# Side-chain changes in a minibinder against a Methanomicrobiaceae zinc-binding protein

The target is a zinc-binding protein from Methanomicrobiaceae.

Target sequence: MTDDESPVVLVTCSGISNTGKCTTRAAVQLRQRNPDLIDYHIAASGEGSMAVLEGLDPGSLRVIVIDGCEDFCGRKKAEQCGLVPAGHVVATDCGVVKSGMDEPKFADIEALCRAVKTKMHR

Starting binder sequence: GSRRARRLAEEAGEKFLEAIRRFPGFGDELARLRSELLAARRSAAVDRVIERLARLGNKSPALAEFITENNMMDLLDDAADELRRAEQ

The predicted pose of the binder on its target:
Amino acid sequence: MTDDESPVVLVTCSGISNTGKCTTRAAVQLRQRNPDLIDYHIAASGEGSMAVLEGLDPGSLRVIVIDGCEDFCGRKKAEQCGLVPAGHVVATDCGVVKSGMDEPKFADIEALCRAVKTKMHR
Amino acid sequence: GSRRARRLAEEAGEKFLEAIRRFPGFGDELARLRSELLAARRSAAVDRVIERLARLGNKSPALAEFITENNMMDLLDDAADELRRAEQ
């Protein structure tokens, strides 16, 4: 079901913490650098998330969830929308340290991007 | 296999040369990373180059933008993945 032609959806936490911001920045960077690999992005904190997927069969999607921390806001949103994640990446598992609402560091964004790309190859 | 990893490393190496020209304040470290990349035979060596380049990006928004616009992390990551597959 999940082949090279399945639409790829990134579901991000996108909260206001540094780790949540990191998930947004990683998704933006991945889509910008890999426009042929990533078709949609849904932010858990964003309005109108399901509207992006209107008309698509949830079972036809390759869903990668990107969470900032163990609150799993992105995963919960994906489940609420009837999506079954093909992969799940958590920024705090990639070495990103929670530090309030600081802007994420370049190296943390890149580490998260690398982890997501690994899940996309699987 | 390793031939594809070599081509990816050489392409990334050209981006390092351009970075050295554009960011002379980081030139010594960028040249060292390029040398280590081109000498790398295992995925772990490329992983270390990636980590050190990312940390340089923390120090300069302009360099970070250059790294992103030139897809340097993607090239390096693909090279490391090719080597990693050969190691398994």

All structures and outcomes described here are computed predictions, not experimental measurements.

## Binder helices 3 and 5

With glutamate 51 changed to lysine in helix 3, the binder is predicted to grip the target about as well as the starting design. Neither side chain makes a lasting contact with the target, which probably explains why reversing the charge matters so little. The starting sequence remains the working design.

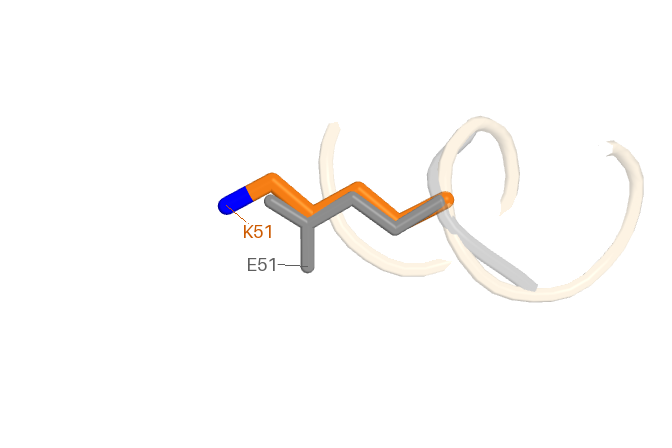
Binder glutamate 51 to lysine, with the old side chain in gray and the new in orange; target residues, blue in the close-ups, are too distant to be drawn here. The close-ups each come from a single predicted structure, whose polar contacts are dashed; the text follows the consensus of the predictions, so the two can differ.

Compared with the working design, changing aspartate 47 to glutamate gives equivalent predicted binding. Asp47, in binder helix 3, forms a salt bridge with target Arg114 that the longer glutamate does not keep, while binder Asn58 gains packing against target Ala107. The bridge may be dispensable, or the new packing may offset its loss. The change is not kept.

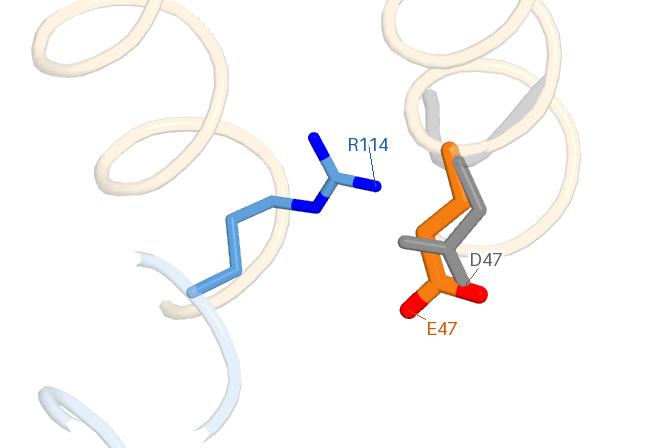
Binder aspartate 47 to glutamate, shown with target Arg114.

On changing asparagine 58 to glutamine, the modelled interaction is severely undermined. Asn58, in binder helix 3, rests against target Lys105 and hydrogen bonds to the backbone of target Phe106 and Ala107. The glutamine variant cannot be placed on the target with confidence. Backbone groups have little freedom to move, so an extra methylene plausibly carries the amide out of register with them.

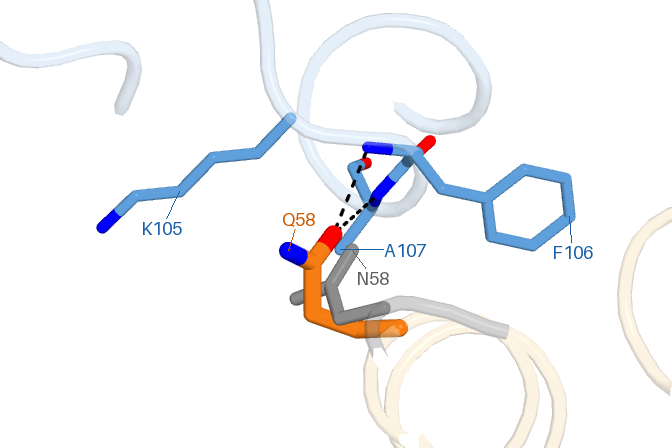
Binder asparagine 58 to glutamine, shown with target Lys105, Phe106 and Ala107.

Carrying a change of aspartate 74 to tyrosine, the binder is expected to bind much more weakly than the working design. Asp74, in binder helix 5, forms salt bridges with target Arg33 and Lys117. Tyrosine lies against Arg33 but has no charge to offer either partner, which suggests that packing cannot replace the carboxylate here.

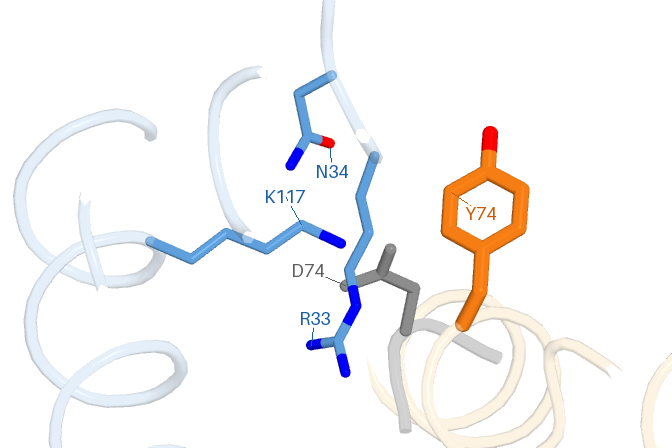
Binder aspartate 74 to tyrosine, shown with target Arg33, Asn34 and Lys117.

## Binder helix 3 and the preceding loop

With alanine 54 changed to glycine, the binder's predicted hold on the target is about the same. The methyl group of binder Ala54 sits against target Ala107, whereas glycine only grazes target Phe106 and Ala107. Giving up this small contact appears to cost little, but it brings no advantage, and alanine stays.

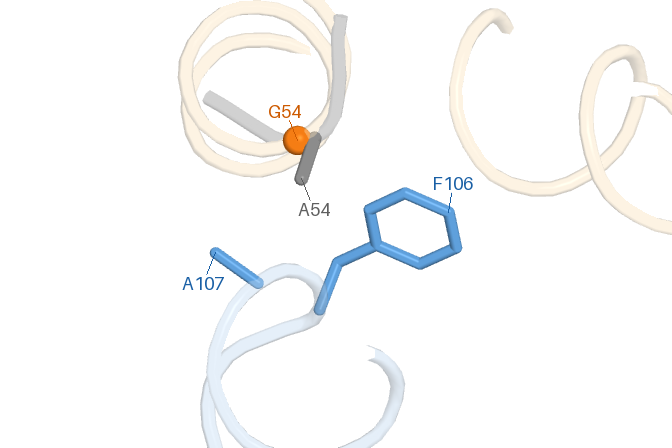
Binder alanine 54 to glycine, shown with target Phe106 and Ala107.

Relative to the working design, changing asparagine 58 to threonine gives worse predicted binding. Threonine keeps the contact with target Lys105 and the hydrogen bond to the Ala107 backbone, but loses the bond to the Phe106 backbone. Binder Asp74 also loses its salt bridge with target Lys117. A short hydroxyl side chain seems to reproduce only part of what the asparagine amide does.

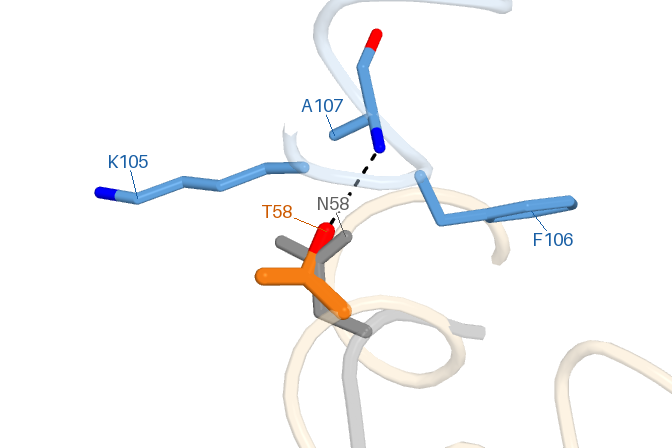
Binder asparagine 58 to threonine, shown with target Lys105, Phe106 and Ala107.

Changing arginine 42 to serine leaves the computed interaction essentially undisturbed. The position lies in a binder loop, and neither residue engages the target steadily, so the long, positive side chain probably contributes little to recognition. The working design is unchanged.

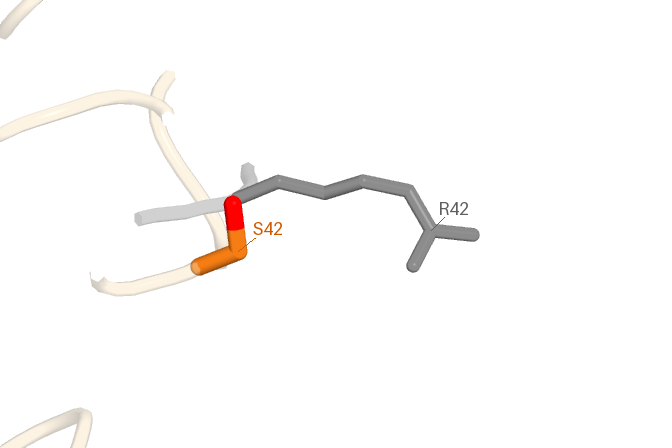
Binder arginine 42 to serine, with no target residue near enough to be drawn.

Carrying a change of alanine 54 to valine, the design is predicted to be a far weaker binder than the working design. Alanine fits against target Ala107, but valine yields no reliable bound arrangement. Since glycine is tolerated, the likely problem is that the two proteins approach too closely here to admit a branched side chain.

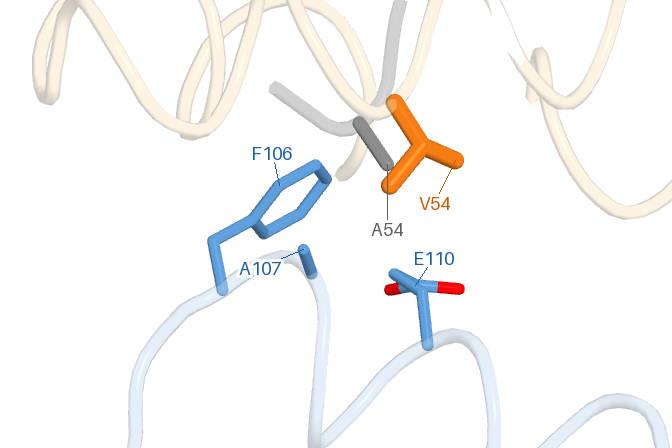
Binder alanine 54 to valine, shown with target Phe106, Ala107 and Glu110.

With aspartate 47 changed to tyrosine, the binder is predicted to grip the target less well. The salt bridge to target Arg114 disappears and the ring finds no steady partner. Binder Asp77 also loses its bridge to Arg114, although binder Arg84 no longer holds a like charge near that residue. Glutamate gives up the bridge from position 47 without penalty, so the wider disturbance around Arg114 is the likelier cause.

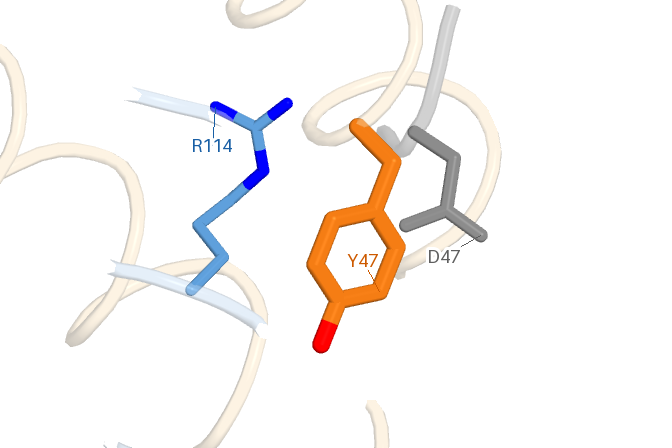
Binder aspartate 47 to tyrosine, shown with target Arg114.

## Around target Phe106 and Ala107

Set against the working design, changing isoleucine 67 to tryptophan lowers predicted binding. Both residues pack from binder helix 4 against target Phe106, so the contacts alone do not explain the result. The larger, rigid indole may simply fit this hydrophobic patch less well.

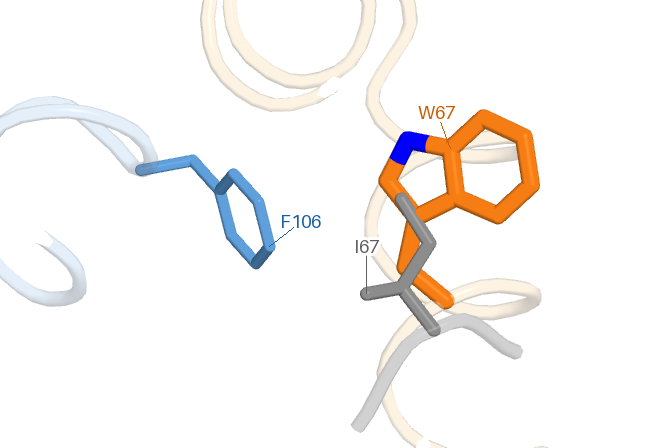
Binder isoleucine 67 to tryptophan, shown with target Phe106.

Owing to a change of alanine 54 to isoleucine, the modelled interaction is greatly weakened. Where alanine lies against target Ala107, isoleucine leaves the binder without a trustworthy position on the target. As with valine, any benefit of added hydrophobic surface seems to be outweighed by lack of room.

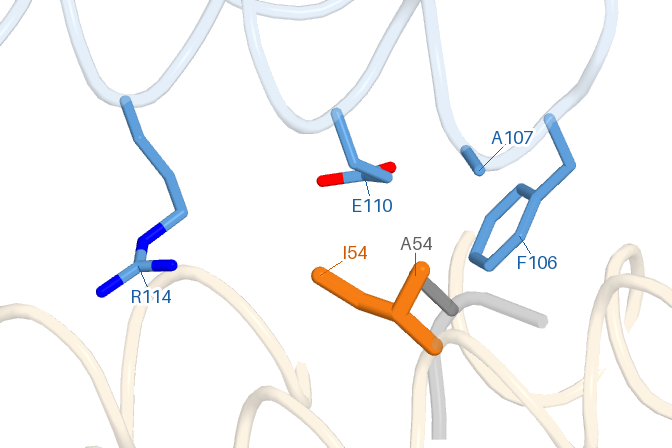
Binder alanine 54 to isoleucine, shown with target Phe106, Ala107, Glu110 and Arg114.

Carrying a change of alanine 64 to glycine, the binder is expected to be weaker than the working design. Ala64, in binder helix 4, nestles against target Phe106, which glycine hardly reaches. The methyl group probably helps to bury the aromatic ring, and glycine may also make the helix less stable.

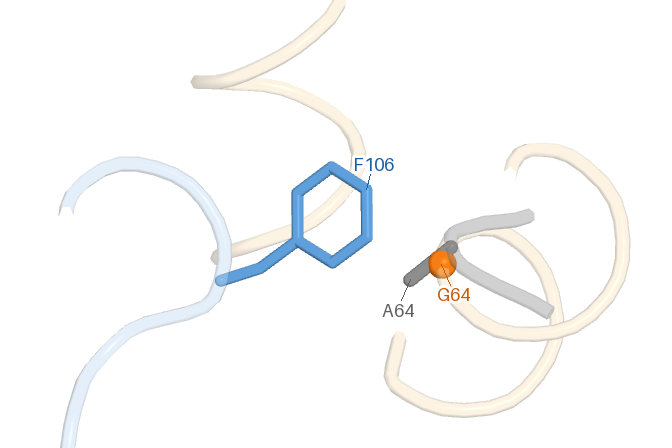
Binder alanine 64 to glycine, shown with target Phe106.

With arginine 55 changed to phenylalanine, the predicted grip is about the same. Both side chains, in binder helix 3, only brush target Ala107. Although it neighbors the size-sensitive Ala54, this position seems too peripheral for charge or aromatic character to matter. The working design is still the starting sequence.

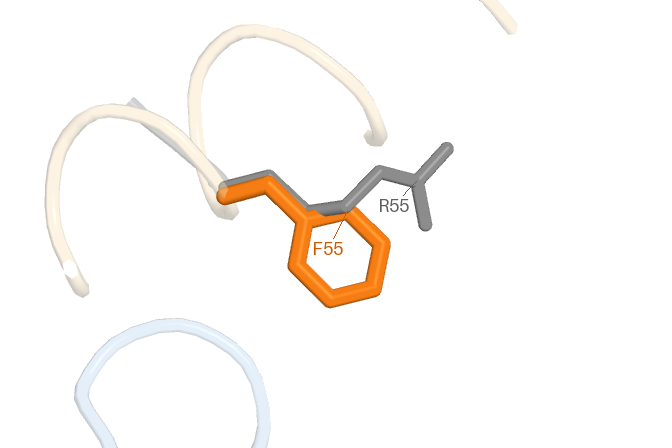
Binder arginine 55 to phenylalanine, with no target residue near enough to be drawn.

## Binder helix 5 and the preceding loop

Compared with the working design, changing asparagine 71 to histidine gives better predicted binding. In this binder loop, asparagine makes only glancing contact with target Arg33, whereas histidine settles against it. The flat imidazole ring plausibly offers the arginine a broader surface than the amide does. His71 is carried forward in the working design.

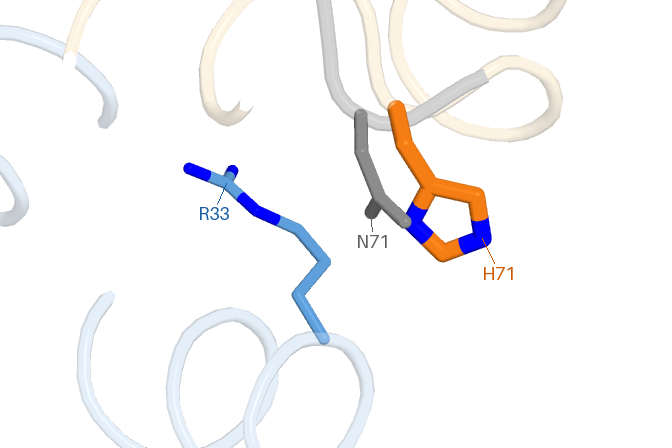
Binder asparagine 71 to histidine, shown with target Arg33.

Through a change of aspartate 81 to tryptophan, the modelled interaction is reinforced. Binder Asp81 has no consistent target partner, but tryptophan reaches from helix 5 to lie against target His121. The salt bridge between binder Asp78 and target Lys117, seen in the starting design, is also regained. The large ring probably helps by extending the interface, and Trp81 joins His71 in the working design.

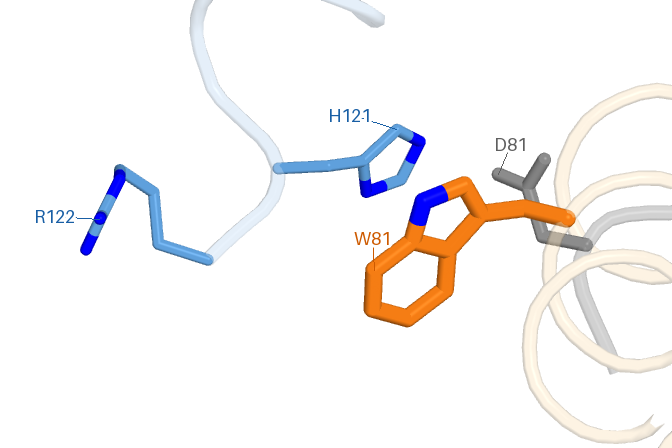
Binder aspartate 81 to tryptophan, shown with target His121 and Arg122.

Carrying a change of aspartate 77 to tryptophan, the binder is predicted to be stronger than the working design. At this stage binder Asp77 forms salt bridges with target Arg114 and Lys117. Tryptophan trades them for packing across target Arg114, Lys117, Thr118 and His121, and binder Arg84 is no longer close to the like charge of Arg114. Arginine and lysine have long aliphatic stems, and covering these with an indole may be worth more than exposed ion pairs. Trp77 is kept alongside His71 and Trp81.

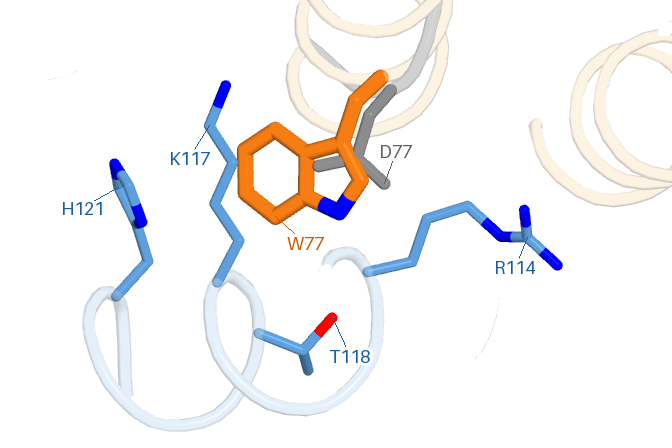
Binder aspartate 77 to tryptophan, shown with target Arg114, Lys117, Thr118 and His121.

## Opposite target Ala107 and Arg33

With alanine 54 changed to glutamine, the binder is predicted to hold the target far less well than the working design. Glutamine touches target Glu110 as well as Ala107, and binder His71 regains packing against target Arg33. However, binder Ile50 loses its contact with target Arg114, and binder Arg84 again approaches that positive residue. The longer side chain probably forces the binder to shift, consistent with the crowding inferred for valine and isoleucine.

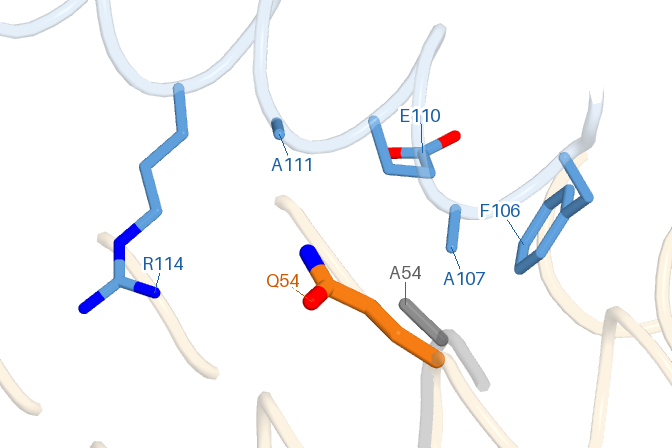
Binder alanine 54 to glutamine, shown with target Phe106, Ala107, Glu110, Ala111 and Arg114.

Relative to the working design, changing aspartate 74 to threonine gives far worse predicted binding. Binder Asp74 lies against target Arg33 and forms salt bridges with it and with target Lys117, whereas threonine only skims Arg33. Binder Trp77 also loses contact with target Thr118, and a new bridge from binder Glu51 to target Arg114 does not compensate. Together with the tyrosine result, this points to a need for negative charge at position 74.

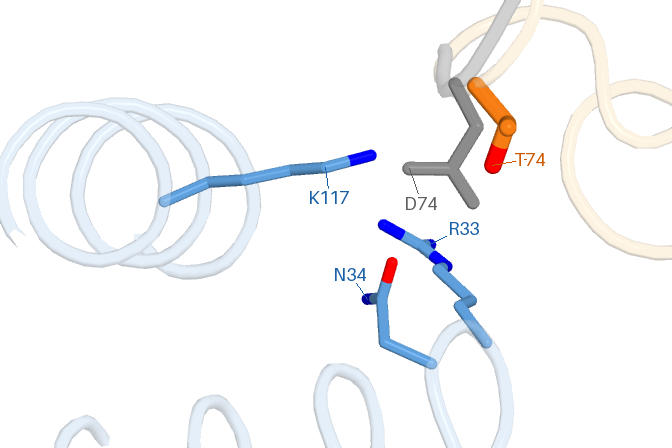
Binder aspartate 74 to threonine, shown with target Arg33, Asn34 and Lys117.

## The interface as a whole

The best design combines asparagine 71 to histidine, aspartate 77 to tryptophan and aspartate 81 to tryptophan. It is predicted to bind far better than the starting design, and its interface is modelled with confidence.

Final binder sequence: GSRRARRLAEEAGEKFLEAIRRFPGFGDELARLRSELLAARRSAAVDRVIERLARLGNKSPALAEFITENHMMDLLWDAAWELRRAEQ

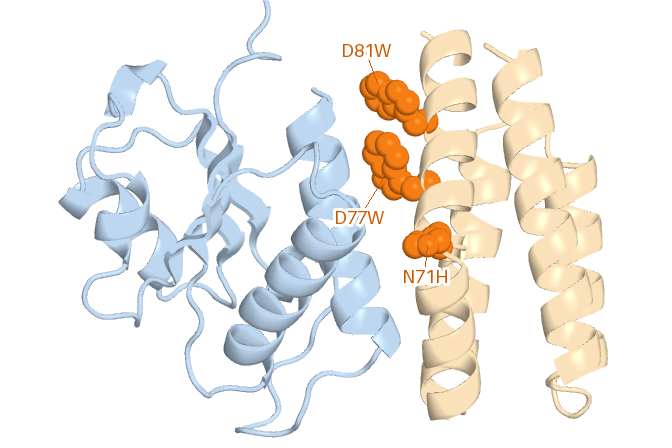
The final complex, with the target in pale blue, the binder in pale orange and the side chains that differ from the start as orange spheres.

Around target Phe106 and Ala107, the predictions favor a close fit. Binder Ala64, Ile67 and Met73 give Phe106 a nonpolar surround, and both glycine at 64 and tryptophan at 67 are disfavored. Binder position 54 needs to stay small, as alanine or glycine, with valine, isoleucine and glutamine to be avoided. At binder position 58, asparagine suits the target backbone better than threonine and much better than glutamine.

On the basic surface formed by target Arg33, Arg114 and Lys117, the predictions favor a mixture of charge and aromatic packing. Binder Asp74 is best kept acidic, and Asp78 also pairs with target Lys117. Tryptophan is preferred to aspartate at binder positions 77 and 81, where the rings together cover the target helix from Arg114 to His121. Binder Ile50 also lies against Arg114, although its contribution, like those of Met73 and Asp78, is not tested directly. Histidine is favored at binder position 71, even though its packing against target Arg33 does not persist in the final model.

Binder positions 42, 51 and 55 are indifferent to the changes tried, and position 47 accepts glutamate but fares worse with tyrosine. Overall, the predictions favor large aromatic side chains facing target His121 and its neighbors, a retained carboxylate between target Arg33 and Lys117, and no added bulk where the binder already fits closely against target Phe106 and Ala107.